Target, a HypC/HybG/HupF family hydrogenase formation chaperone from Thermomonosporaceae: MCLEQIGRVSALSGDGTAVAVFEGIERSVSLVVLDAEGVPLAPGDWLAAHSGIAVRRLGEDEAAEHLRWRREADGRLP

Starting binder, a nanobody: QVQLQESGGGLVQPGGSLTLSCAASGYTDDIIIIGWFRQAPGKENEGVAAINTRYDRPTYADSVKGRFTISRDNAKDTVYLRMNSLKPEDTAIYYCASFPKHDTVPFAHFYWGQGTQVTVSS

Computed backbone of the complex, before any changes:
Amino acid sequence: MCLEQIGRVSALSGDGTAVAVFEGIERSVSLVVLDAEGVPLAPGDWLAAHSGIAVRRLGEDEAAEHLRWRREADGRLP
Amino acid sequence: QVQLQESGGGLVQPGGSLTLSCAASGYTDDIIIIGWFRQAPGKENEGVAAINTRYDRPTYADSVKGRFTISRDNAKDTVYLRMNSLKPEDTAIYYCASFPKHDTVPFAHFYWGQGTQVTVSS
């Protein structure tokens, strides 16, 4: 099962990638998909990534919901 | 259900050209992004180019700008990657992949081809 990784944009690198923080770890992600969709990103935005590729921009409430669901699904429940 | 089949890989000398094809079937009416991605041994997956199939808007990684062109044949549901001025650094397995329209659903279904090898060496 492939789950999307939720990250927060730290910087746009200007080369078609962004640096984002995923659970405390900075990773570079490709923006070619979001750019083709015409979805702008800025530092502080939330994104979902798959296989190193940013695939969705998320709203603040949406990211919080997704992270809450992910914690529950990870078997942290009784 | 989208199905993707890559072709056109091979061995080429530095400075040479190749054109990769991605035949796609099972398209939905949703806006779909189709892109090319590559992975060299021991390296992370790298986005190469993508195209919006509704608006034909291409995007490229800076490492390939001016050398690679992504395009689409609307009649054949085929996406192409024309690669010129190839360098040894372009050596990788190239995958095409499709991405669903952006939405609020927590999980997205992505479709990947099997990959085609491109080797650039003298």
């Amino acid at each position: 099962m492939c789950l999307e990784q939720i990250g927060r944009v730290s910087a746009l690198s200007g080369d078609g990638t962004a640096v984002a923080v995923f659970e405390g770890i900075e990773r570079s992600v490709s923006l070619v998909v979001l750019d083709a969709e015409g979805v702008p990103l800025a530092p502080g935005d939330w994104l979902a990534a798959h296989s190193g590729i940013a695939v969705r921009r998320l709203g603040e409430d949406e990211a919080a919901e997704h992270l809450r669901w992910r914690r529950e699904a990870d078997g942290r429940l009784p | 259900q989208v199905q993707l089949q890559e072709s056109g890989g091979g061995l080429v000398q530095p400075g040479g050209s190749l054109t990769l094809s991605c035949a796609a079937s099972g398209y939905t009416d949703d806006i779909i992004i189709i892109g090319w991605f590559r992975q060299a041994p021991g390296k992370e997956n790298e986005g190469v180019a993508a195209i919006n199939t509704r608006y034909d808007r291409p995007t490229y990684a800076d490492s390939v700008k001016g050398r690679f062109t992504i395009s689409r044949d609307n009649a054949k549901d085929t996406v192409y990657l024309r690669m010129n001025s190839l360098k040894p650094e372009d050596t990788a397995i190239y995958y095409c992949a499709s991405f669903p329209k952006h939405d609020t659903v927590p999980f997205a279904h992505f479709y990947w081809g099997q990959g085609t090898q491109v080797t650039v060496s003298s």

The site centered on the target's helical stretch from Val32 to Glu37, together with strand residues His50, Ile53, Val55 and Arg56. All three nanobody binding loops (CDR1 to CDR3) and part of the framework met this surface. Numbering runs sequentially along each chain, not by an antibody scheme. The structures and effects on binding are a prediction model's estimates, presumably reasonable but never measured.

Each variant carried replacements in the binder and was compared with the baseline, the best design up to that point.

## Variant 1

Replacing isoleucine 33 with valine, histidine 102 with serine and phenylalanine 110 with leucine probably made little difference to binding. In CDR1, valine kept isoleucine's contacts. In CDR3, Ser102 added a hydrogen bond to target Glu37 and packing on target Arg56, while Leu110 lost target Val55. Gains and losses may have cancelled.

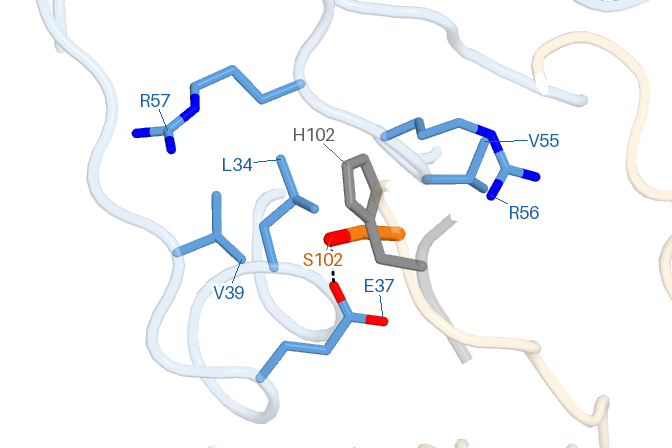
Histidine 102 to serine near target Glu37 and Arg56, with the old side chain gray, the new one orange and target residues blue. Each close-up shows one of several predicted models, with close polar atoms joined by dashes; the text follows the consensus of the predictions, so the two can differ.

## Variant 2

With isoleucine 32 changed to aspartate, the complex was predicted to be about as tight as the baseline. This CDR1 position had lacked a steady contact. Aspartate placed a negative charge near target Glu37, but any repulsion apparently cost little.

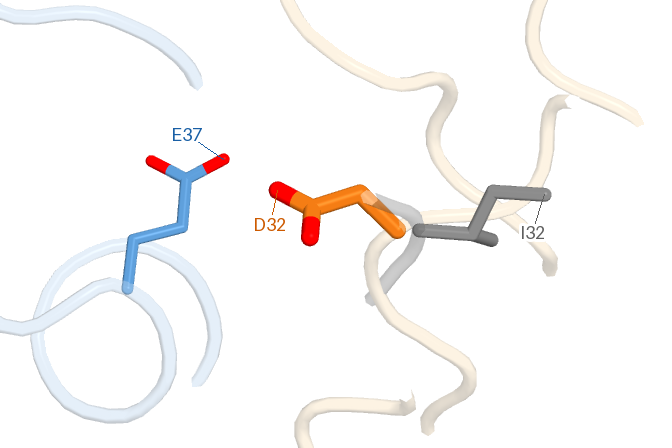
Isoleucine 32 to aspartate, beside target Glu37.

## Variant 3

Asparagine 52 to serine probably left binding about as strong. This CDR2 residue traded a hydrogen bond to the backbone of target Ala36 for one to target Glu37, and packed on Ala36, a seemingly even exchange.

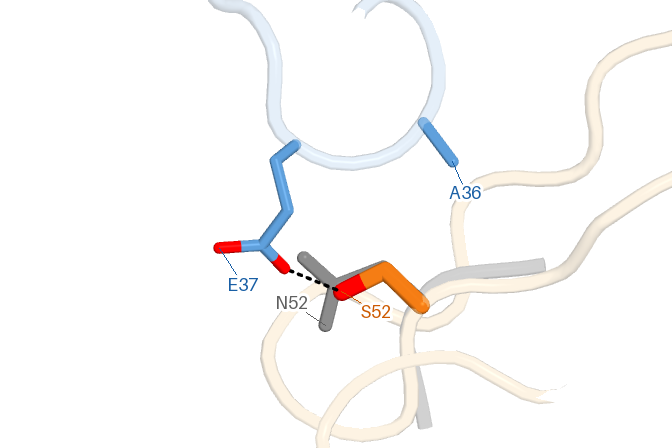
Asparagine 52 to serine, with target Ala36 and Glu37.

## Variant 4

Alanine 50 to methionine, threonine 104 to tyrosine and phenylalanine 107 to tyrosine made for a probable large impairment. No reliable binding arrangement emerged. Binder Ala50, in CDR2, had rested on target Val32, whereas the two CDR3 residues only grazed the target. Crowding by methionine was a plausible but unisolated cause.

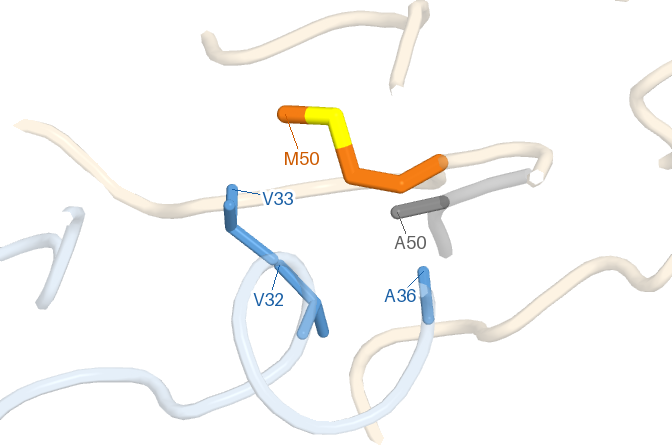
Alanine 50 to methionine, with target Val32, Val33 and Ala36.

## Variant 5

The variant combining asparagine 52 to serine, arginine 57 to phenylalanine and proline 106 to threonine was predicted to bind far less tightly. Its placement was uncertain. Binder Arg57 had skimmed target residues 35 to 38, and Pro106 had lain against target His66. Since Ser52 was tolerated alone, suspicion fell on the other two replacements or the combination.

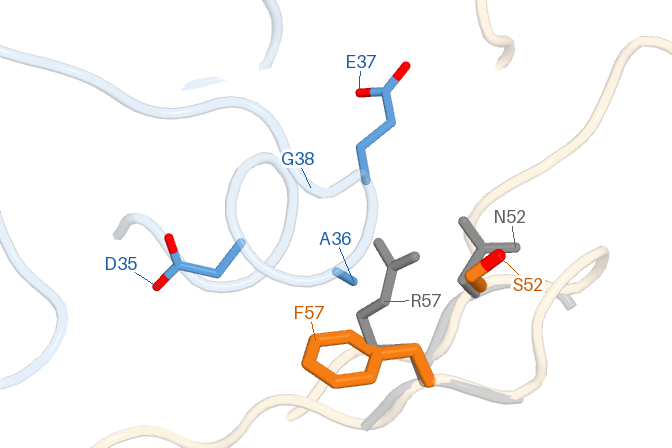
Arginine 57 to phenylalanine and asparagine 52 to serine, along target Asp35 to Gly38.

## Variant 6

Alanine 50 to glycine, phenylalanine 99 to threonine and threonine 104 to glycine probably left affinity much the same. Position 50 loosened its contact with target Val32, and positions 99 and 33 lost their packing. However, binder Ile34 now met target Val33 and binder Thr53 hydrogen-bonded to target Glu37, perhaps compensating.

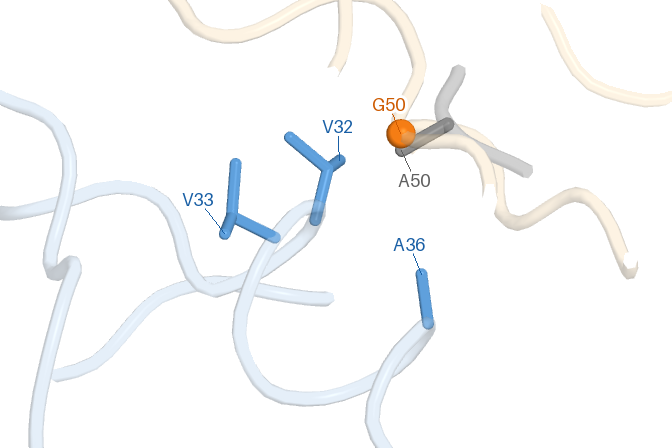
Alanine 50 to glycine, with target Val32, Val33 and Ala36.

## Variant 7

Proline 106 to phenylalanine was probably neutral. The aromatic ring kept proline's contact with target His66 and also reached target Glu65 and Trp69. Broader contact at this edge brought no predicted benefit.

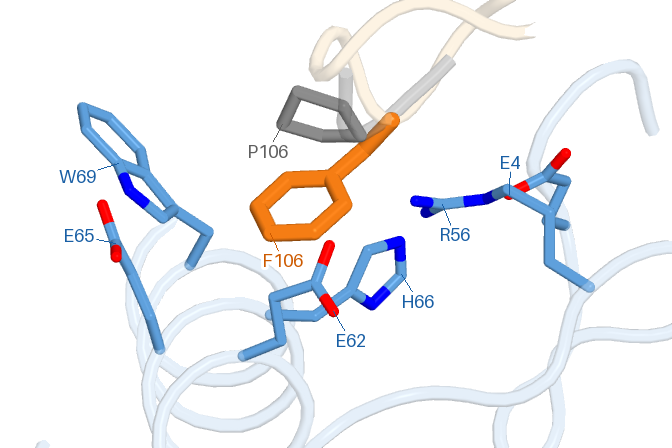
Proline 106 to phenylalanine, near target Glu65, His66 and Trp69.

## Variant 8

With isoleucine 33 to valine, alanine 50 to aspartate and arginine 57 to isoleucine, the complex was predicted to be much weaker. It could not be modelled with confidence. Valine had been tolerated in variant 1. Burying aspartate's charge against target Val32 would be costly, although the loss of binder Arg57 could also have contributed.

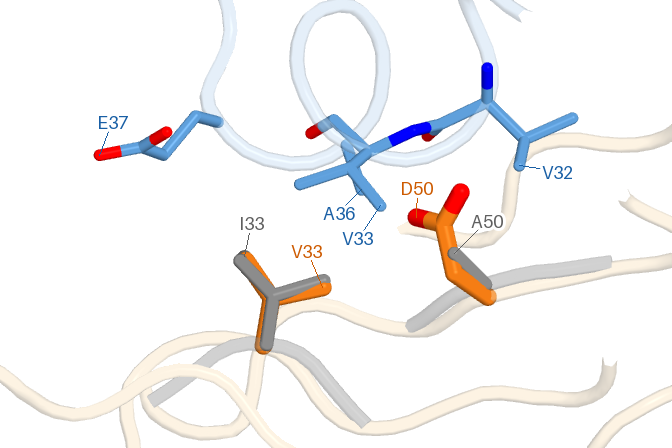
Alanine 50 to aspartate and isoleucine 33 to valine, laid onto the earlier design's pose near target Val32, Val33, Ala36 and Glu37.

## Variant 9

Isoleucine 33 to tyrosine, phenylalanine 99 to arginine and threonine 104 to glutamine probably weakened binding greatly. No dependable complex was obtained. Binder Phe99 had covered target Val33 and Val55, a nonpolar patch poorly suited to arginine, and tyrosine may have been too bulky at 33. Neither explanation was tested separately.

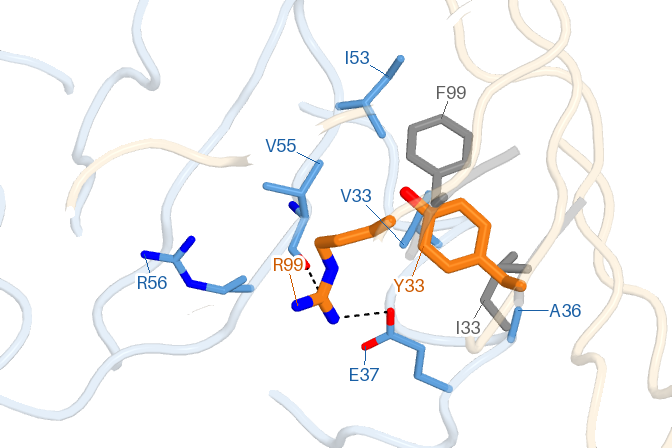
Phenylalanine 99 to arginine and isoleucine 33 to tyrosine, near target Val33, Glu37 and Val55.

## Variant 10

Isoleucine 33 to leucine was a probable impairment. Leucine still touched target Ala36 and Glu37 but lost target Val33, and a new salt bridge between binder Glu44 and target Arg27 did not make up the difference. As the two side chains are isomers, isoleucine's branch next to the backbone may have been what mattered.

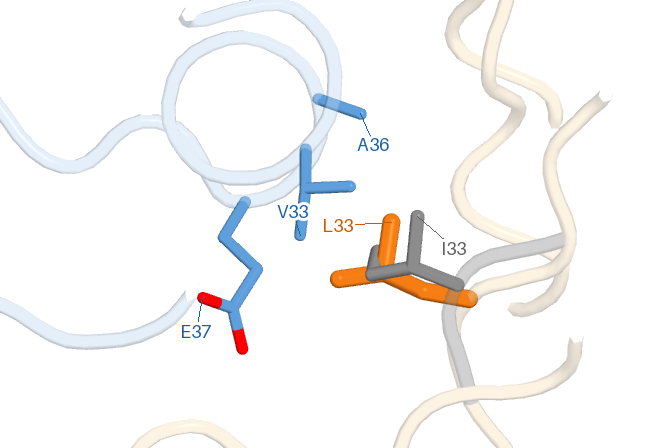
Isoleucine 33 to leucine, with target Val33, Ala36 and Glu37.

## Variant 11

The phenylalanine 110 to histidine variant was predicted to bind about as tightly as the baseline. The new ring gave up target His50 but stayed on target Val55 and hydrogen-bonded to target Glu4, apparently substituting a polar contact for the lost packing.

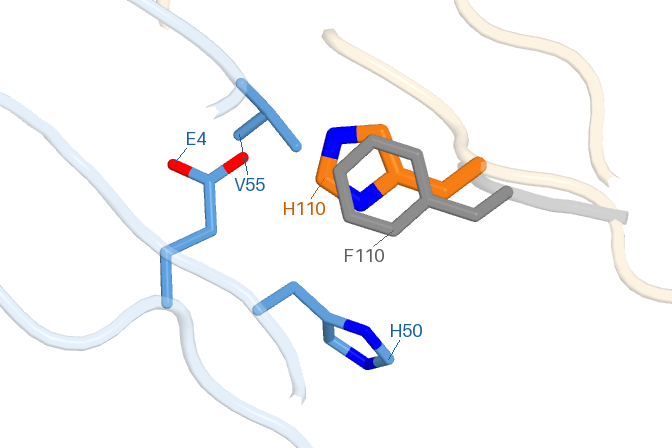
Phenylalanine 110 to histidine, with target Glu4, His50 and Val55.

## Variant 12

Tyrosine 55 to threonine probably tightened binding, and this variant became the baseline. Neither side chain at this CDR2 position touched the target steadily, so direct contacts did not explain the gain. In the new model, binder His102 packed on target Arg56, and Pro106 only brushed the target.

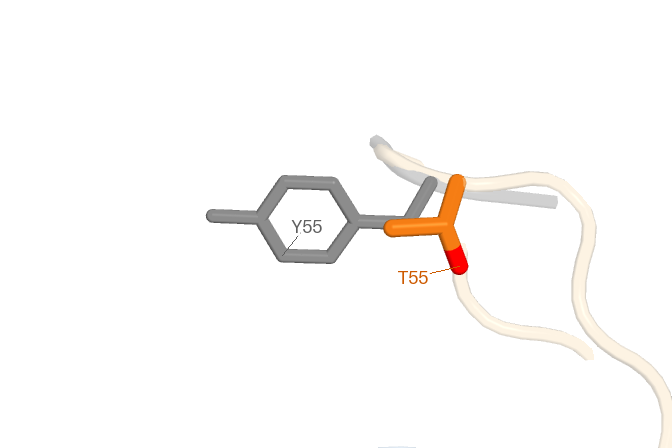
Tyrosine 55 to threonine, with no target residue close enough to be drawn.

## Variant 13

Isoleucine 33 to phenylalanine, histidine 102 to tryptophan and phenylalanine 110 to glutamine amounted to a probable severe impairment. The binder found no convincing position. Two contacting residues had grown while the ring on target His50 and Val55 was removed, and the effects could not be separated.

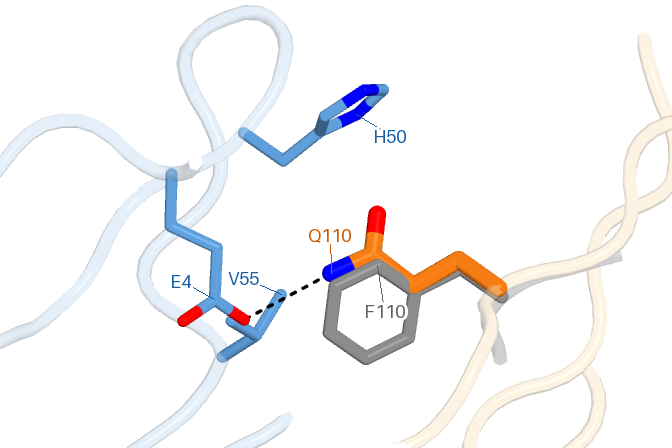
Phenylalanine 110 to glutamine, with target Glu4, His50 and Val55.

## Variant 14

With proline 106 changed to serine, the predicted complex was about as tight as the baseline. Both residues only grazed target Arg56 and His66. Together with variant 7, this suggested a permissive position.

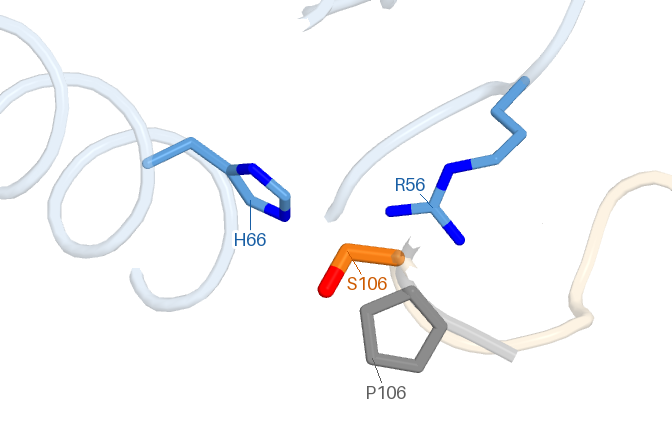
Proline 106 to serine, near target Arg56 and His66.

## Variant 15

Isoleucine 33 to phenylalanine, histidine 102 to isoleucine and valine 105 to glutamine probably left binding far weaker. Phe33 kept the same target neighbors and Gln105 remained peripheral, but Ile102 lost target Arg56. Despite some new contacts elsewhere, hydrogen bonds from binder Asn52 and Asp62 to the backbone of target Ala36 and Asp15 disappeared, suggesting that the binder had shifted.

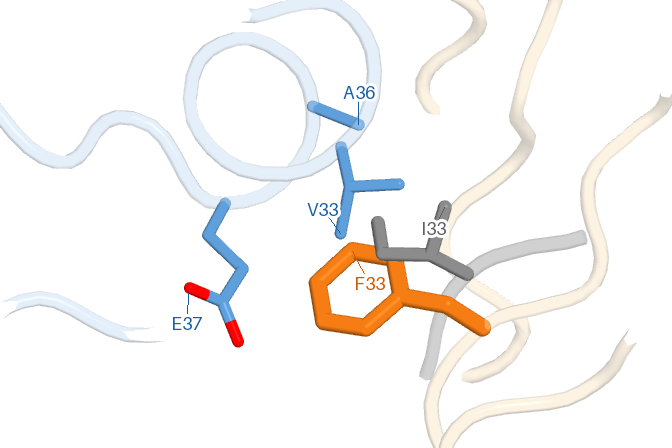
Isoleucine 33 to phenylalanine, with target Val33, Ala36 and Glu37.

## Variant 16

Alanine 50 to tryptophan was a probable large impairment. This replacement alone left no credible binding arrangement. The space against target Val32 apparently had little room beyond a methyl group, consistent with the methionine and aspartate variants.

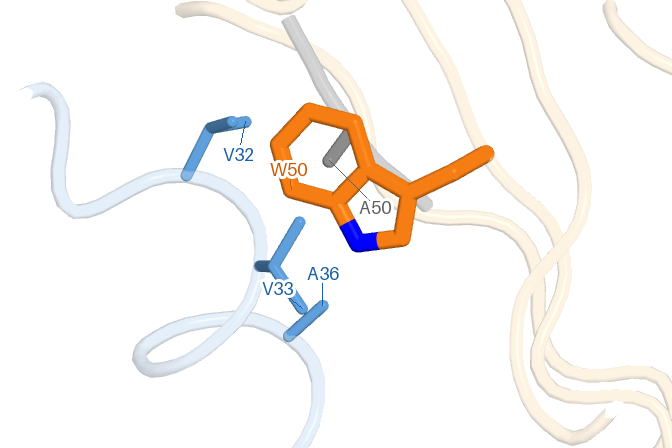
Alanine 50 to tryptophan, with target Val32, Val33 and Ala36.

## Variant 17

The variant combining isoleucine 33 to threonine, alanine 50 to glycine and histidine 102 to arginine was predicted to bind more tightly, and it became the baseline. Threonine, branched like isoleucine, no longer packed on target Ala36 but kept target Val33 and added a hydrogen bond to target Glu37. Arg102 retained the packing on target Arg56, formed a salt bridge with Glu37 and hydrogen-bonded to the backbone of target Val55. Gly50 only lightly touched target Val32. Pairing the acidic Glu37 with a hydroxyl and a positive charge plausibly helped, though no single replacement could be credited.

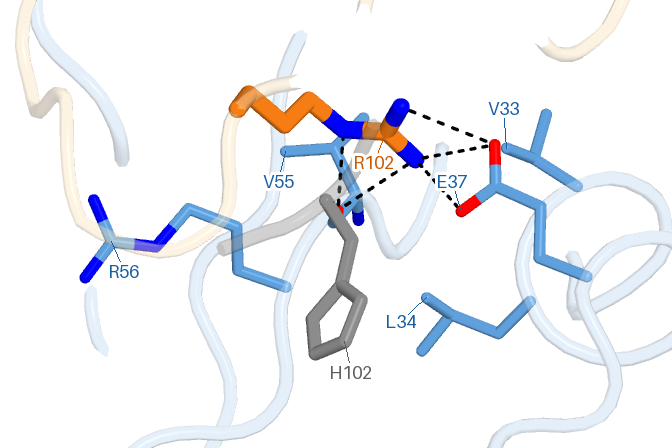
Histidine 102 to arginine, with the old binder laid onto the new pose near target Glu37, Val55 and Arg56.

## Variant 18

Phenylalanine 110 to leucine probably weakened binding. Leucine kept target His50 but lost target Val55, while binder Phe99 gained target Ile53. The smaller side chain seemingly could not span the patch, a deficit that the accompanying replacements may have masked in variant 1.

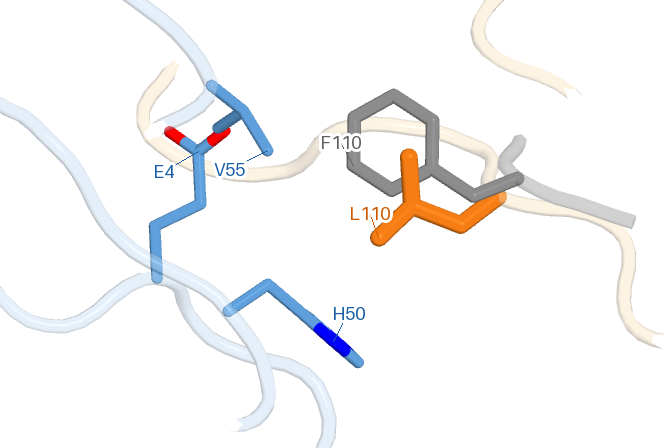
Phenylalanine 110 to leucine, with target Glu4, His50 and Val55.

## Variant 19

Proline 100 to isoleucine, lysine 101 to tyrosine and phenylalanine 107 to tyrosine made for a probable large impairment. Position 100 still had no steady contact, Tyr101 packed on target Arg56, and position 107 moved from target Met1 to Glu4. Binder Arg102 lost its salt bridge, hydrogen bond and packing, suggesting that its altered neighbors had reshaped CDR3.

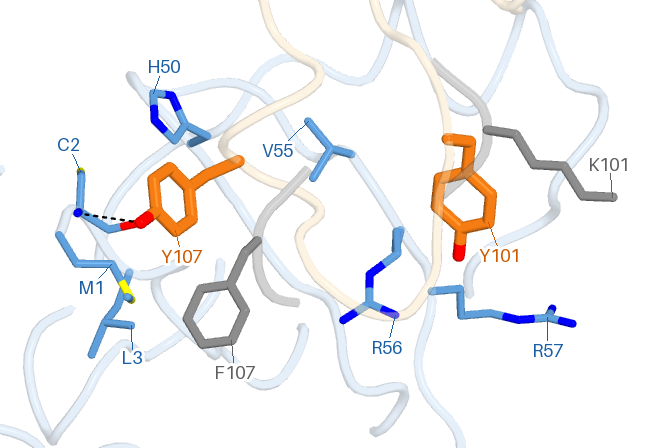
Phenylalanine 107 to tyrosine and lysine 101 to tyrosine, with the old binder laid onto the new pose near target Met1 and Arg56.

## The final design

Variant 17 was the best overall, carrying Thr33, Gly50, Thr55 and Arg102. It was predicted to bind more tightly than the starting nanobody, with moderate confidence in the modelled interface.

Final sequence: QVQLQESGGGLVQPGGSLTLSCAASGYTDDIITIGWFRQAPGKENEGVAGINTRTDRPTYADSVKGRFTISRDNAKDTVYLRMNSLKPEDTAIYYCASFPKRDTVPFAHFYWGQGTQVTVSS

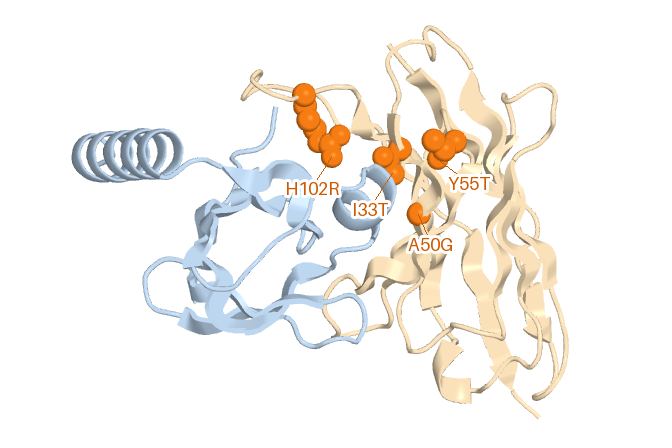
The final complex, with the target pale blue, the binder pale orange and side chains that differ from the start as orange spheres.

The predictions favored a binder that covered the target's nonpolar Val32, Val33, Ile53 and Val55 while offering polar partners to its Glu37. Binder Phe37, Phe99, Phe110 and Trp112 supplied the aromatic cover, although only 99 and 110 were varied and a variant lacking Phe99 held its ground. Binder Asn45, Asn52, Thr59 and Asp62 hydrogen-bonded to the target backbone.

The preferred combination had a small side chain branched near the backbone at binder position 33, glycine or alanine at 50, threonine at 55, arginine at 102 and a ring reaching target Val55 at 110. The predictions argued against bulk at 50 and leucine at 33 or 110. Less directly, they also disfavored charge at 50 or 99, aromatic residues at 33, and loop changes that drew Arg102 away from target Glu37.